A Minibinder for a Bacterial TIGR02449 Family Protein

Our starting design is an 82-residue minibinder that lays two helices along a helical stretch of its target, a bacterial TIGR02449 family protein.

Target sequence: MDKQPDKSGSHQAFEILEEQIVSLIETCAYLKEENRLLRAQQERLQEERAALMEKNQTARSRVGAIITRLKSLEANT

Starting design: PTLAQVRQDQALNRALHKTVLDGIDTATRLLNALLAIDGPSDQQRKDIKALREIISQARGISGEDAQIQKELDSKAARVAAQ

Structure prediction before any mutation:
Amino acid sequence: MDKQPDKSGSHQAFEILEEQIVSLIETCAYLKEENRLLRAQQERLQEERAALMEKNQTARSRVGAIITRLKSLEANT
Amino acid sequence: PTLAQVRQDQALNRALHKTVLDGIDTATRLLNALLAIDGPSDQQRKDIKALREIISQARGISGEDAQIQKELDSKAARVAAQ
């Protein structure tokens, strides 16, 4: 807050503005790349979830068949 | 996927696994009761064989559920870290 302003005024103000614009462009490029990587990761995670839930659905069907056999045996013994 | 979705998947798989474990317990108790019979009938011998098959299949499913649970727990940790 106590820093002195640019002594050559207009020239230094333009240099500071140019540096801020370059920094913003670099930050934007970084955020765009990070966004792309995060989207790819989300797609992989969704594919893994779908595969796991397919395995779960298969296991649920097999469990249902086993429970039916067990109930029949339980009722006859 | 969202963290909420993965948590729901975890709960669903835990419920399935509990059902399988309860089934194994029931089948084992029935099997032990039949094995205690002196001179079992032909039907009782068939039931013993069926119960052994059920326990074997259910133990296989329990192992699959445990592996699915490990993968879901890992996914939940990865999603929570994002």
């Amino acid at each position: 807050m106590d820093k002195q302003p640019d002594k050559s005024g207009s020239h230094q103000a333009f240099e500071i503005l140019e540096e801020q614009i370059v920094s913003l462009i670099e930050t934007c490029a970084y955020l765009k790349e990070e966004n792309r990587l995060l989207r790819a990761q989300q797609e992989r995670l969704q594919e893994e979830r779908a595969a796991l839930m397919e395995k779960n659905q298969t296991a649920r069907s097999r469990v249902g068949a086993i429970i039916t056999r067990l109930k029949s045996l339980e009722a006859n013994t | 996927p969202t963290l909420a979705q993965v948590r729901q998947d975890q709960a669903l798989n835990r419920a399935l696994h509990k059902t399988v474990l309860d089934g194994i317990d029931t089948a084992t108790r029935l099997l032990n009761a039949l094995l205690a019979i002196d001179g079992p009938s032909d039907q009782q011998r068939k039931d013993i064989k069926a119960l052994r098959e059920i326990i074997s299949q259910a133990r296989g499913i329990s192992g699959e559920d445990a592996q699915i649970q490990k993968e879901l727990d890992s996914k939940a940790a990865r999603v929570a870290a994002q």

The binder's two ends meet the target from Gln41 to about Met53, where salt bridges and hydrogen bonds mix with packing. Its helices then follow a largely hydrophobic strip through target Val63, Leu70 and Leu73, while binder Glu64 and Glu53 pair with the flanking target Arg62 and Arg69, respectively. Every structure here, and every gain, loss or tie, is computed rather than measured.

Each candidate is made from the working design, meaning the best so far, and is judged against it.

1. Binder Ile54 rests against target Arg69, and binder Glu71 against target Leu52. Can you tell whether Ile54→Glu together with Glu71→Ile damages the interface? Prediction: Yes, binding likely suffers greatly. The candidate has no reliable placement on the target, so we cannot read its new contacts. A charge beside the hydrophobic strip may be costly, but this pair cannot tell us which mutation is responsible.

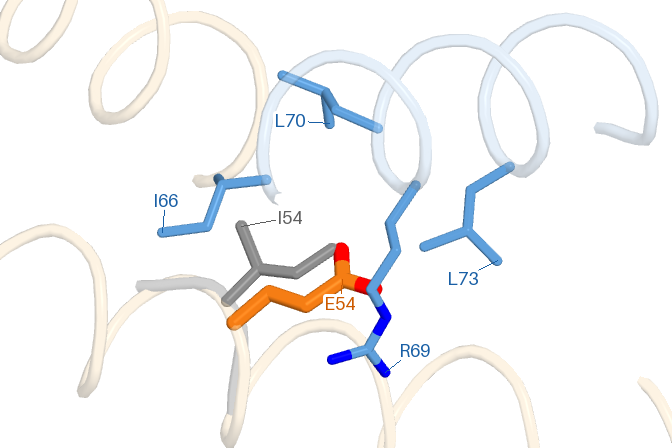
Ile54→Glu is laid onto the earlier design's pose, with the old side chain gray, the new one orange, and target Ile66, Arg69, Leu70 and Leu73 blue. In every panel, a dashed line is a polar contact in that particular model; the discussion ignores those that don't recur across predictions.

2. Binder Gln5 leans on target Arg49, while binder Lys46 has no lasting contact with the target. Would we regret ordering Gln5→Ser with Lys46→Gln? Prediction: Probably; modelled binding gets much worse. No dependable complex emerges. Serine may be too short to reach Arg49, though the loss of the lysine's charge could also matter.

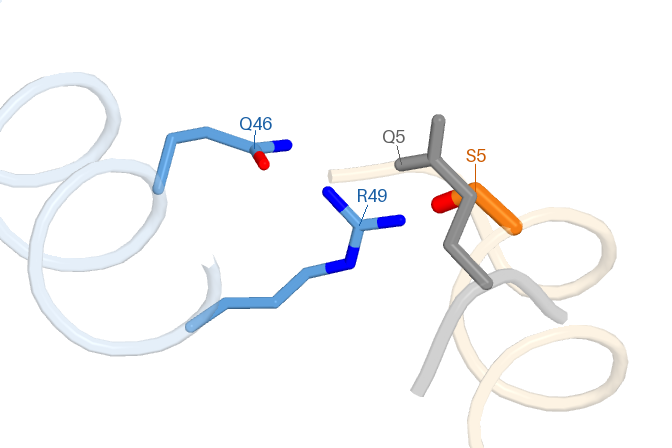
Gln5→Ser is shown with target Gln46 and Arg49.

3. Return to binder Ile54, which lies against target Arg69. Does Ile54→Leu alone gain or lose affinity? Prediction: It loses a great deal of computed affinity, and its position on the target becomes uncertain. Leucine matches isoleucine in size and is similarly hydrophobic, but it branches one carbon farther from the backbone. The site may therefore need isoleucine's particular shape, which glutamate also lacks.

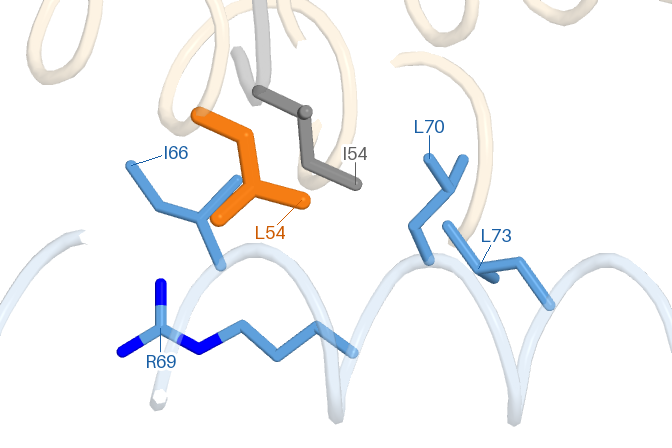
Ile54→Leu is shown with target Ile66, Arg69, Leu70 and Leu73.

4. Binder Glu64 forms a salt bridge with target Arg62. How would Glu64→Asp change the interaction? Prediction: It would be expected to weaken it. The modelled arrangement is too doubtful to show whether the bridge survives. Aspartate keeps the charge but is one carbon shorter, which suggests that reach matters here.

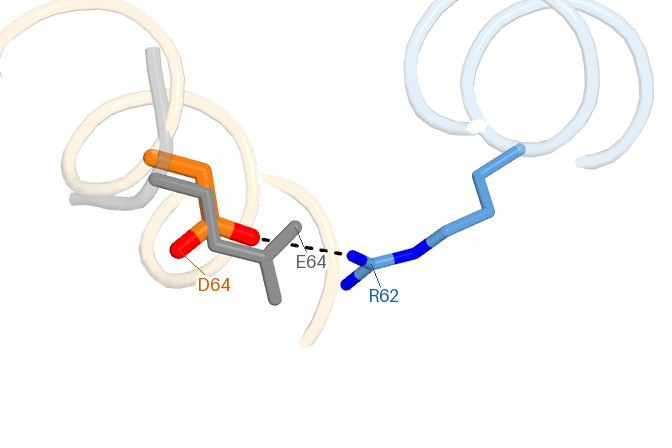
Glu64→Asp appears beside target Arg62.

5. Binder Gln5 touches target Arg49, and binder Glu71 touches target Leu52. With Gln5→Trp and Glu71→Val, is binding increased, decreased or unchanged? Prediction: Sharply decreased in the model, with no trustworthy structure to inspect. Tryptophan may be too bulky for its site, and valine is less at home in a helix than glutamate. Both positions have changed only in pairs, so neither can take the blame alone.

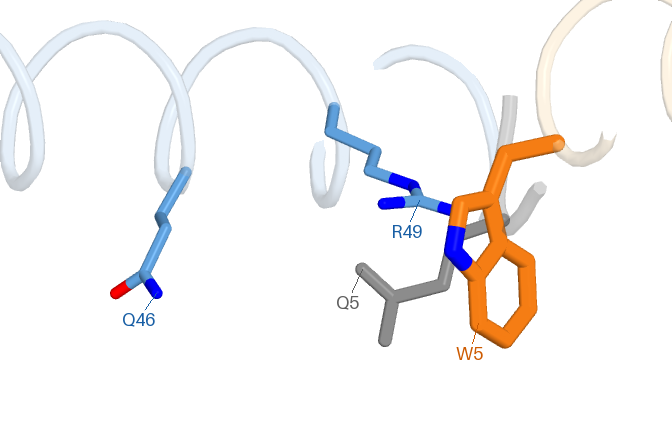
Gln5→Trp is drawn with target Gln46 and Arg49.

6. Binder Lys75 hydrogen-bonds to the backbone of target Leu45, lies against target Glu48 and Arg49, and forms a salt bridge with that glutamate. Does Lys75→Arg damage the interface? Prediction: Yes, binding likely suffers badly. No convincing bound arrangement is found. The positive charge is preserved, so a plausible explanation is that arginine's broad tip fits poorly so close to the target's backbone and Arg49.

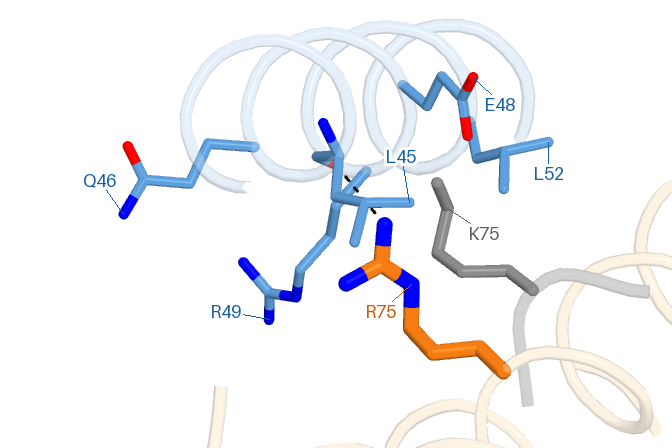
Lys75→Arg is shown among target Leu45, Gln46, Glu48, Arg49 and Leu52.

7. Binder Ile68, in the second helix, sits against target Lys55. Is Ile68→Tyr an order we would regret? Prediction: Probably; computed binding is far poorer. We cannot place the tyrosine with any assurance. Its long aromatic side chain may need more room than the isoleucine leaves, holding the helices apart.

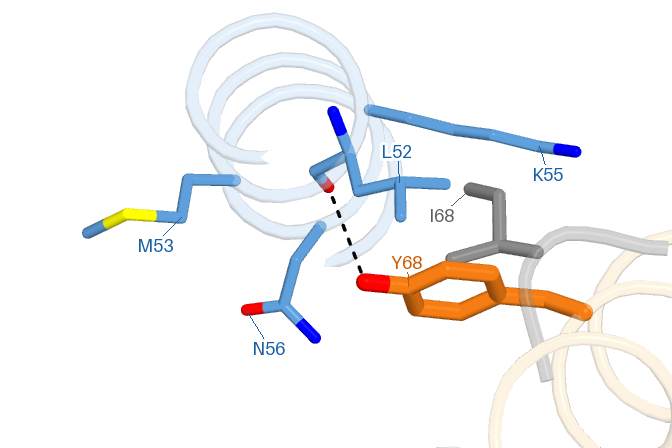
Ile68→Tyr appears with target Leu52, Met53, Lys55 and Asn56.

8. At the binder's amino terminus, Pro1 nestles against target Leu45, Gln46 and Arg49. Does Pro1→Asn gain or lose affinity? Prediction: It loses modelled affinity, and how it docks is unclear. Proline's rigid, nonpolar ring probably offers a packing surface that a flexible, polar asparagine cannot replace.

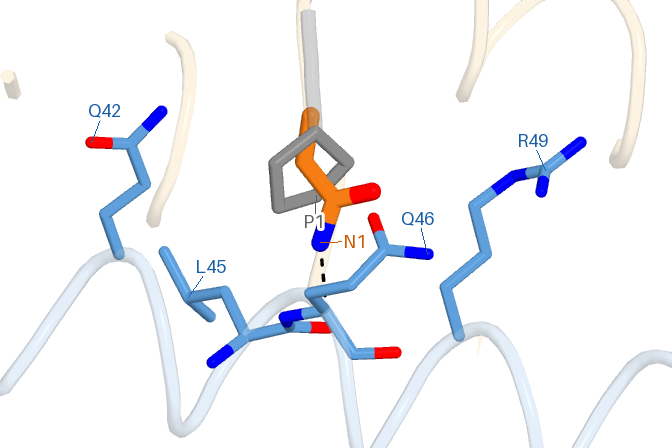
Pro1→Asn is drawn with target Gln42, Leu45, Gln46 and Arg49.

9. Binder Asp9 touches target Arg49 and Met53, forming a salt bridge with the arginine. What would Asp9→Leu do to the interaction? Prediction: It would likely weaken it severely, so the starting design remains our working design. The new contacts cannot be established. Leucine might suit the methionine, but it cannot balance the arginine's charge, and that is the probable cost.

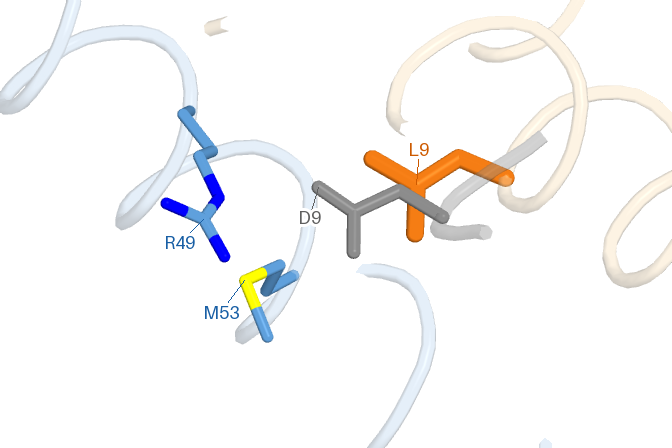
Asp9→Leu is shown beside target Arg49 and Met53.

10. Binder Leu72 presses against target Leu52. Would you classify binding after Leu72→Met as increased, decreased or unchanged? Prediction: Increased in the model, and Met72 enters the working design. The methionine still meets Leu52. Elsewhere, binder Thr19 gains contact with target Ile67, while binder Lys75 loses its salt bridge to target Glu48. A flexible, unbranched side chain may let the helices settle together better, though the local contact alone does not explain the gain.

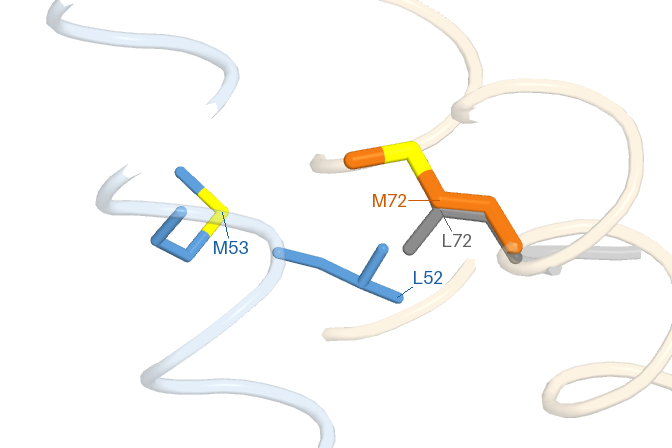
Leu72→Met appears with target Leu52 and Met53.

11. Binder Ala58 only grazes target Ile66. Does Ala58→Leu harm the interface? Prediction: No, it likely benefits binding, and we carry Leu58 forward. The leucine packs against Ile66, and binder Ile54 now also reaches target Ile66 and Leu70. The larger side chain seems to fill space that alanine leaves open, joining its neighbour in a more continuous hydrophobic patch.

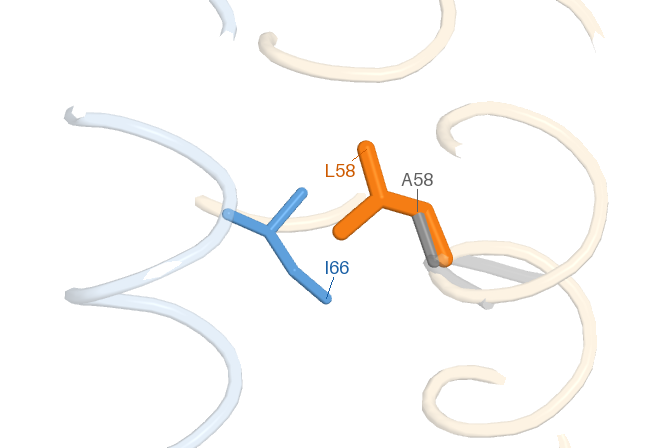
Ala58→Leu is drawn beside target Ile66.

12. Consider again the salt bridge from binder Glu64 to target Arg62. Would we regret ordering Glu64→Gln? Prediction: Not really; computed binding is about the same, and the working design keeps Glu64. Glutamine makes a hydrogen bond to Arg62 in place of the bridge. It shares glutamate's length, whereas aspartate shares its charge, so reach may count for more here. Bear in mind that the aspartate comparison comes from an earlier working design.

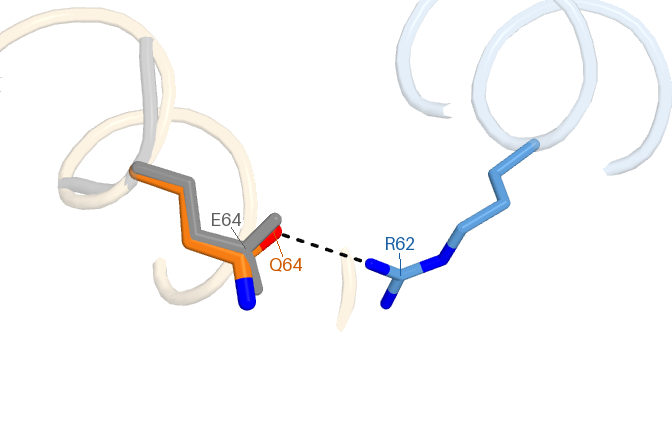
Glu64→Gln is shown with target Arg62.

13. Binder Arg78 forms a salt bridge with target Glu48. Does Arg78→Lys gain or lose affinity? Prediction: Neither; expected affinity is essentially unchanged, and Arg78 stays. The lysine makes no persistent contact with the target. A bridge near the end of the interface may be worth little, since water competes for both charges.

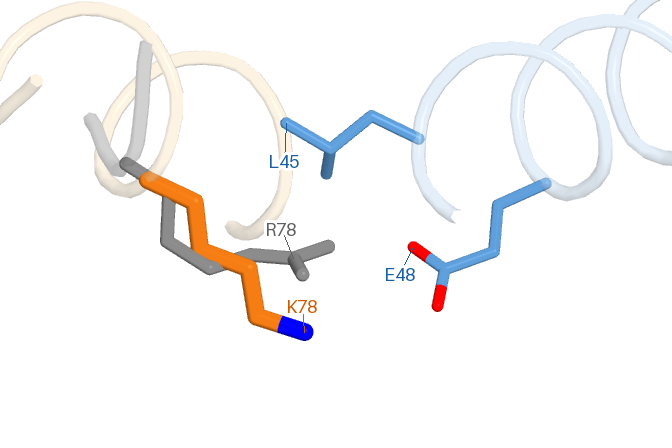
Arg78→Lys appears with target Leu45 and Glu48.

14. Binder Asp47 lies against target Leu73. How would Asp47→Glu alter the interaction? Prediction: It likely would make little difference, so we keep Asp47. The glutamate only brushes target Leu73, Asn76 and Thr77. Here at the end of the target chain, the longer acid probably has room to point into solvent.

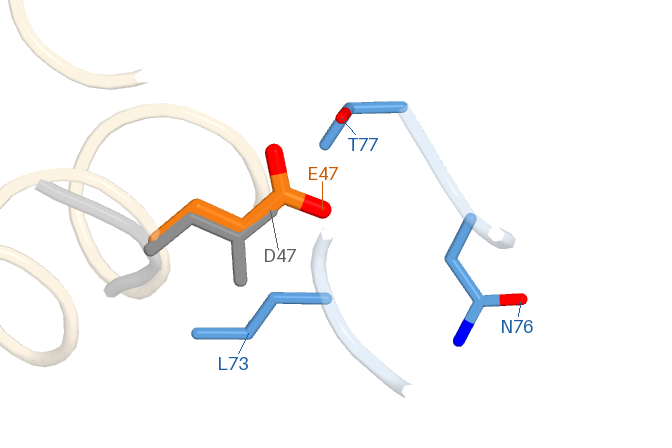
Asp47→Glu is drawn with target Leu73, Asn76 and Thr77.

15. Binder Asp65 has no consistent partner on the target. Binder Lys75 hydrogen-bonds to the backbone of target Leu45 and touches target Glu48 and Arg49, with the Glu48 salt bridge present again in the current model. Do Asp65→Leu and Lys75→Leu together leave binding increased, decreased or unchanged? Prediction: Modelled binding is increased, and both mutations join the working design. Leu75 packs against target Leu45 and Arg49, Leu65 just skims target Ala59, and binder Gln82 picks up a hydrogen bond to target Gln42. Compact nonpolar packing may serve position 75 as well as charge does, which would fit the arginine result, but we cannot divide the credit between the leucines.

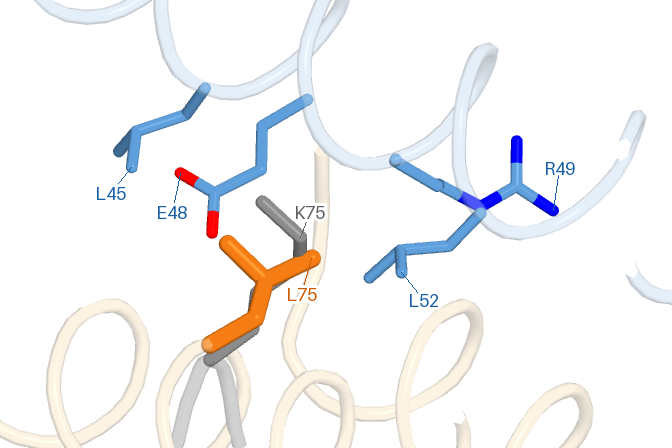
Lys75→Leu is shown among target Leu45, Glu48, Arg49 and Leu52.

16. Binder Leu12 makes only glancing contact with target Met53, Asn56 and Arg60. Does Leu12→Phe damage the interface? Prediction: No, binding likely holds at about the same level, and Leu12 stays. The phenylalanine lightly touches target Asn56 and Arg60. Extra hydrophobic bulk apparently adds little when it finds no snug fit among these polar neighbours.

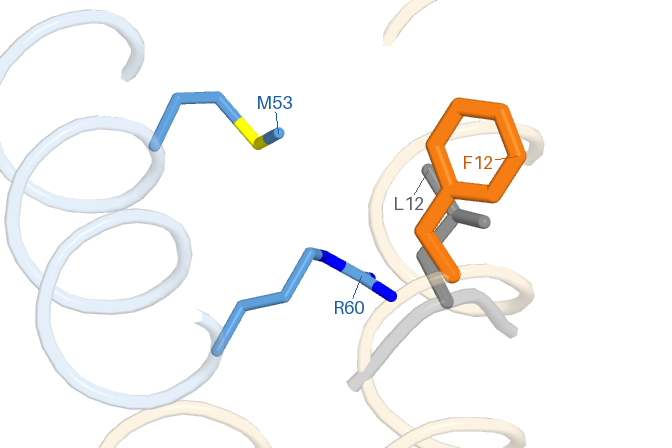
Leu12→Phe appears with target Met53 and Arg60.

The best design overall is candidate 15, which carries Ala58→Leu, Asp65→Leu, Leu72→Met and Lys75→Leu. It is predicted to bind far better than the starting design, and its interface is modelled with confidence.

Final sequence: PTLAQVRQDQALNRALHKTVLDGIDTATRLLNALLAIDGPSDQQRKDIKALREIISQLRGISGELAQIQKEMDSLAARVAAQ

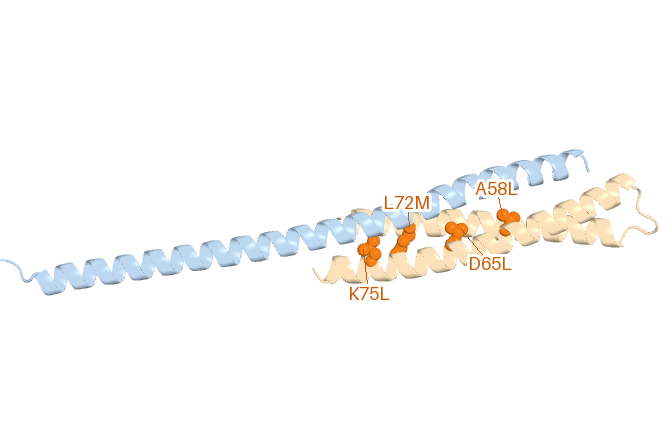
The whole final complex shows the target in pale blue and the binder in pale orange, with the side chains that differ from the start as orange spheres.

So what does this target want from a binder? The predictions favor closely fitted hydrophobic side chains along its helix. On the binder, that means isoleucine at 54 and leucine at 58 around target Ile66, isoleucine at 68 against target Lys55, and methionine at 72 against target Leu52. Leucines at binder positions 65 and 75 are favored as a pair. Binder Leu16, Val20 and Ile61 cover target Val63, although no candidate tests them.

Around that core, the predictions favor keeping binder Pro1 and Asp9 beside target Arg49, and a polar side chain at 64 long enough to reach target Arg62. Binder Gln5 and Glu71 are prudent to keep, though the evidence comes only from paired mutations. Binder positions 12, 47 and 78 tolerate the similar residues tried, without predicted benefit. The changes to avoid are shortening position 64, replacing the acid at 9 with leucine, and placing tyrosine at 68 or arginine at 75. At position 54, even a change as modest as isoleucine to leucine is predicted to be very costly.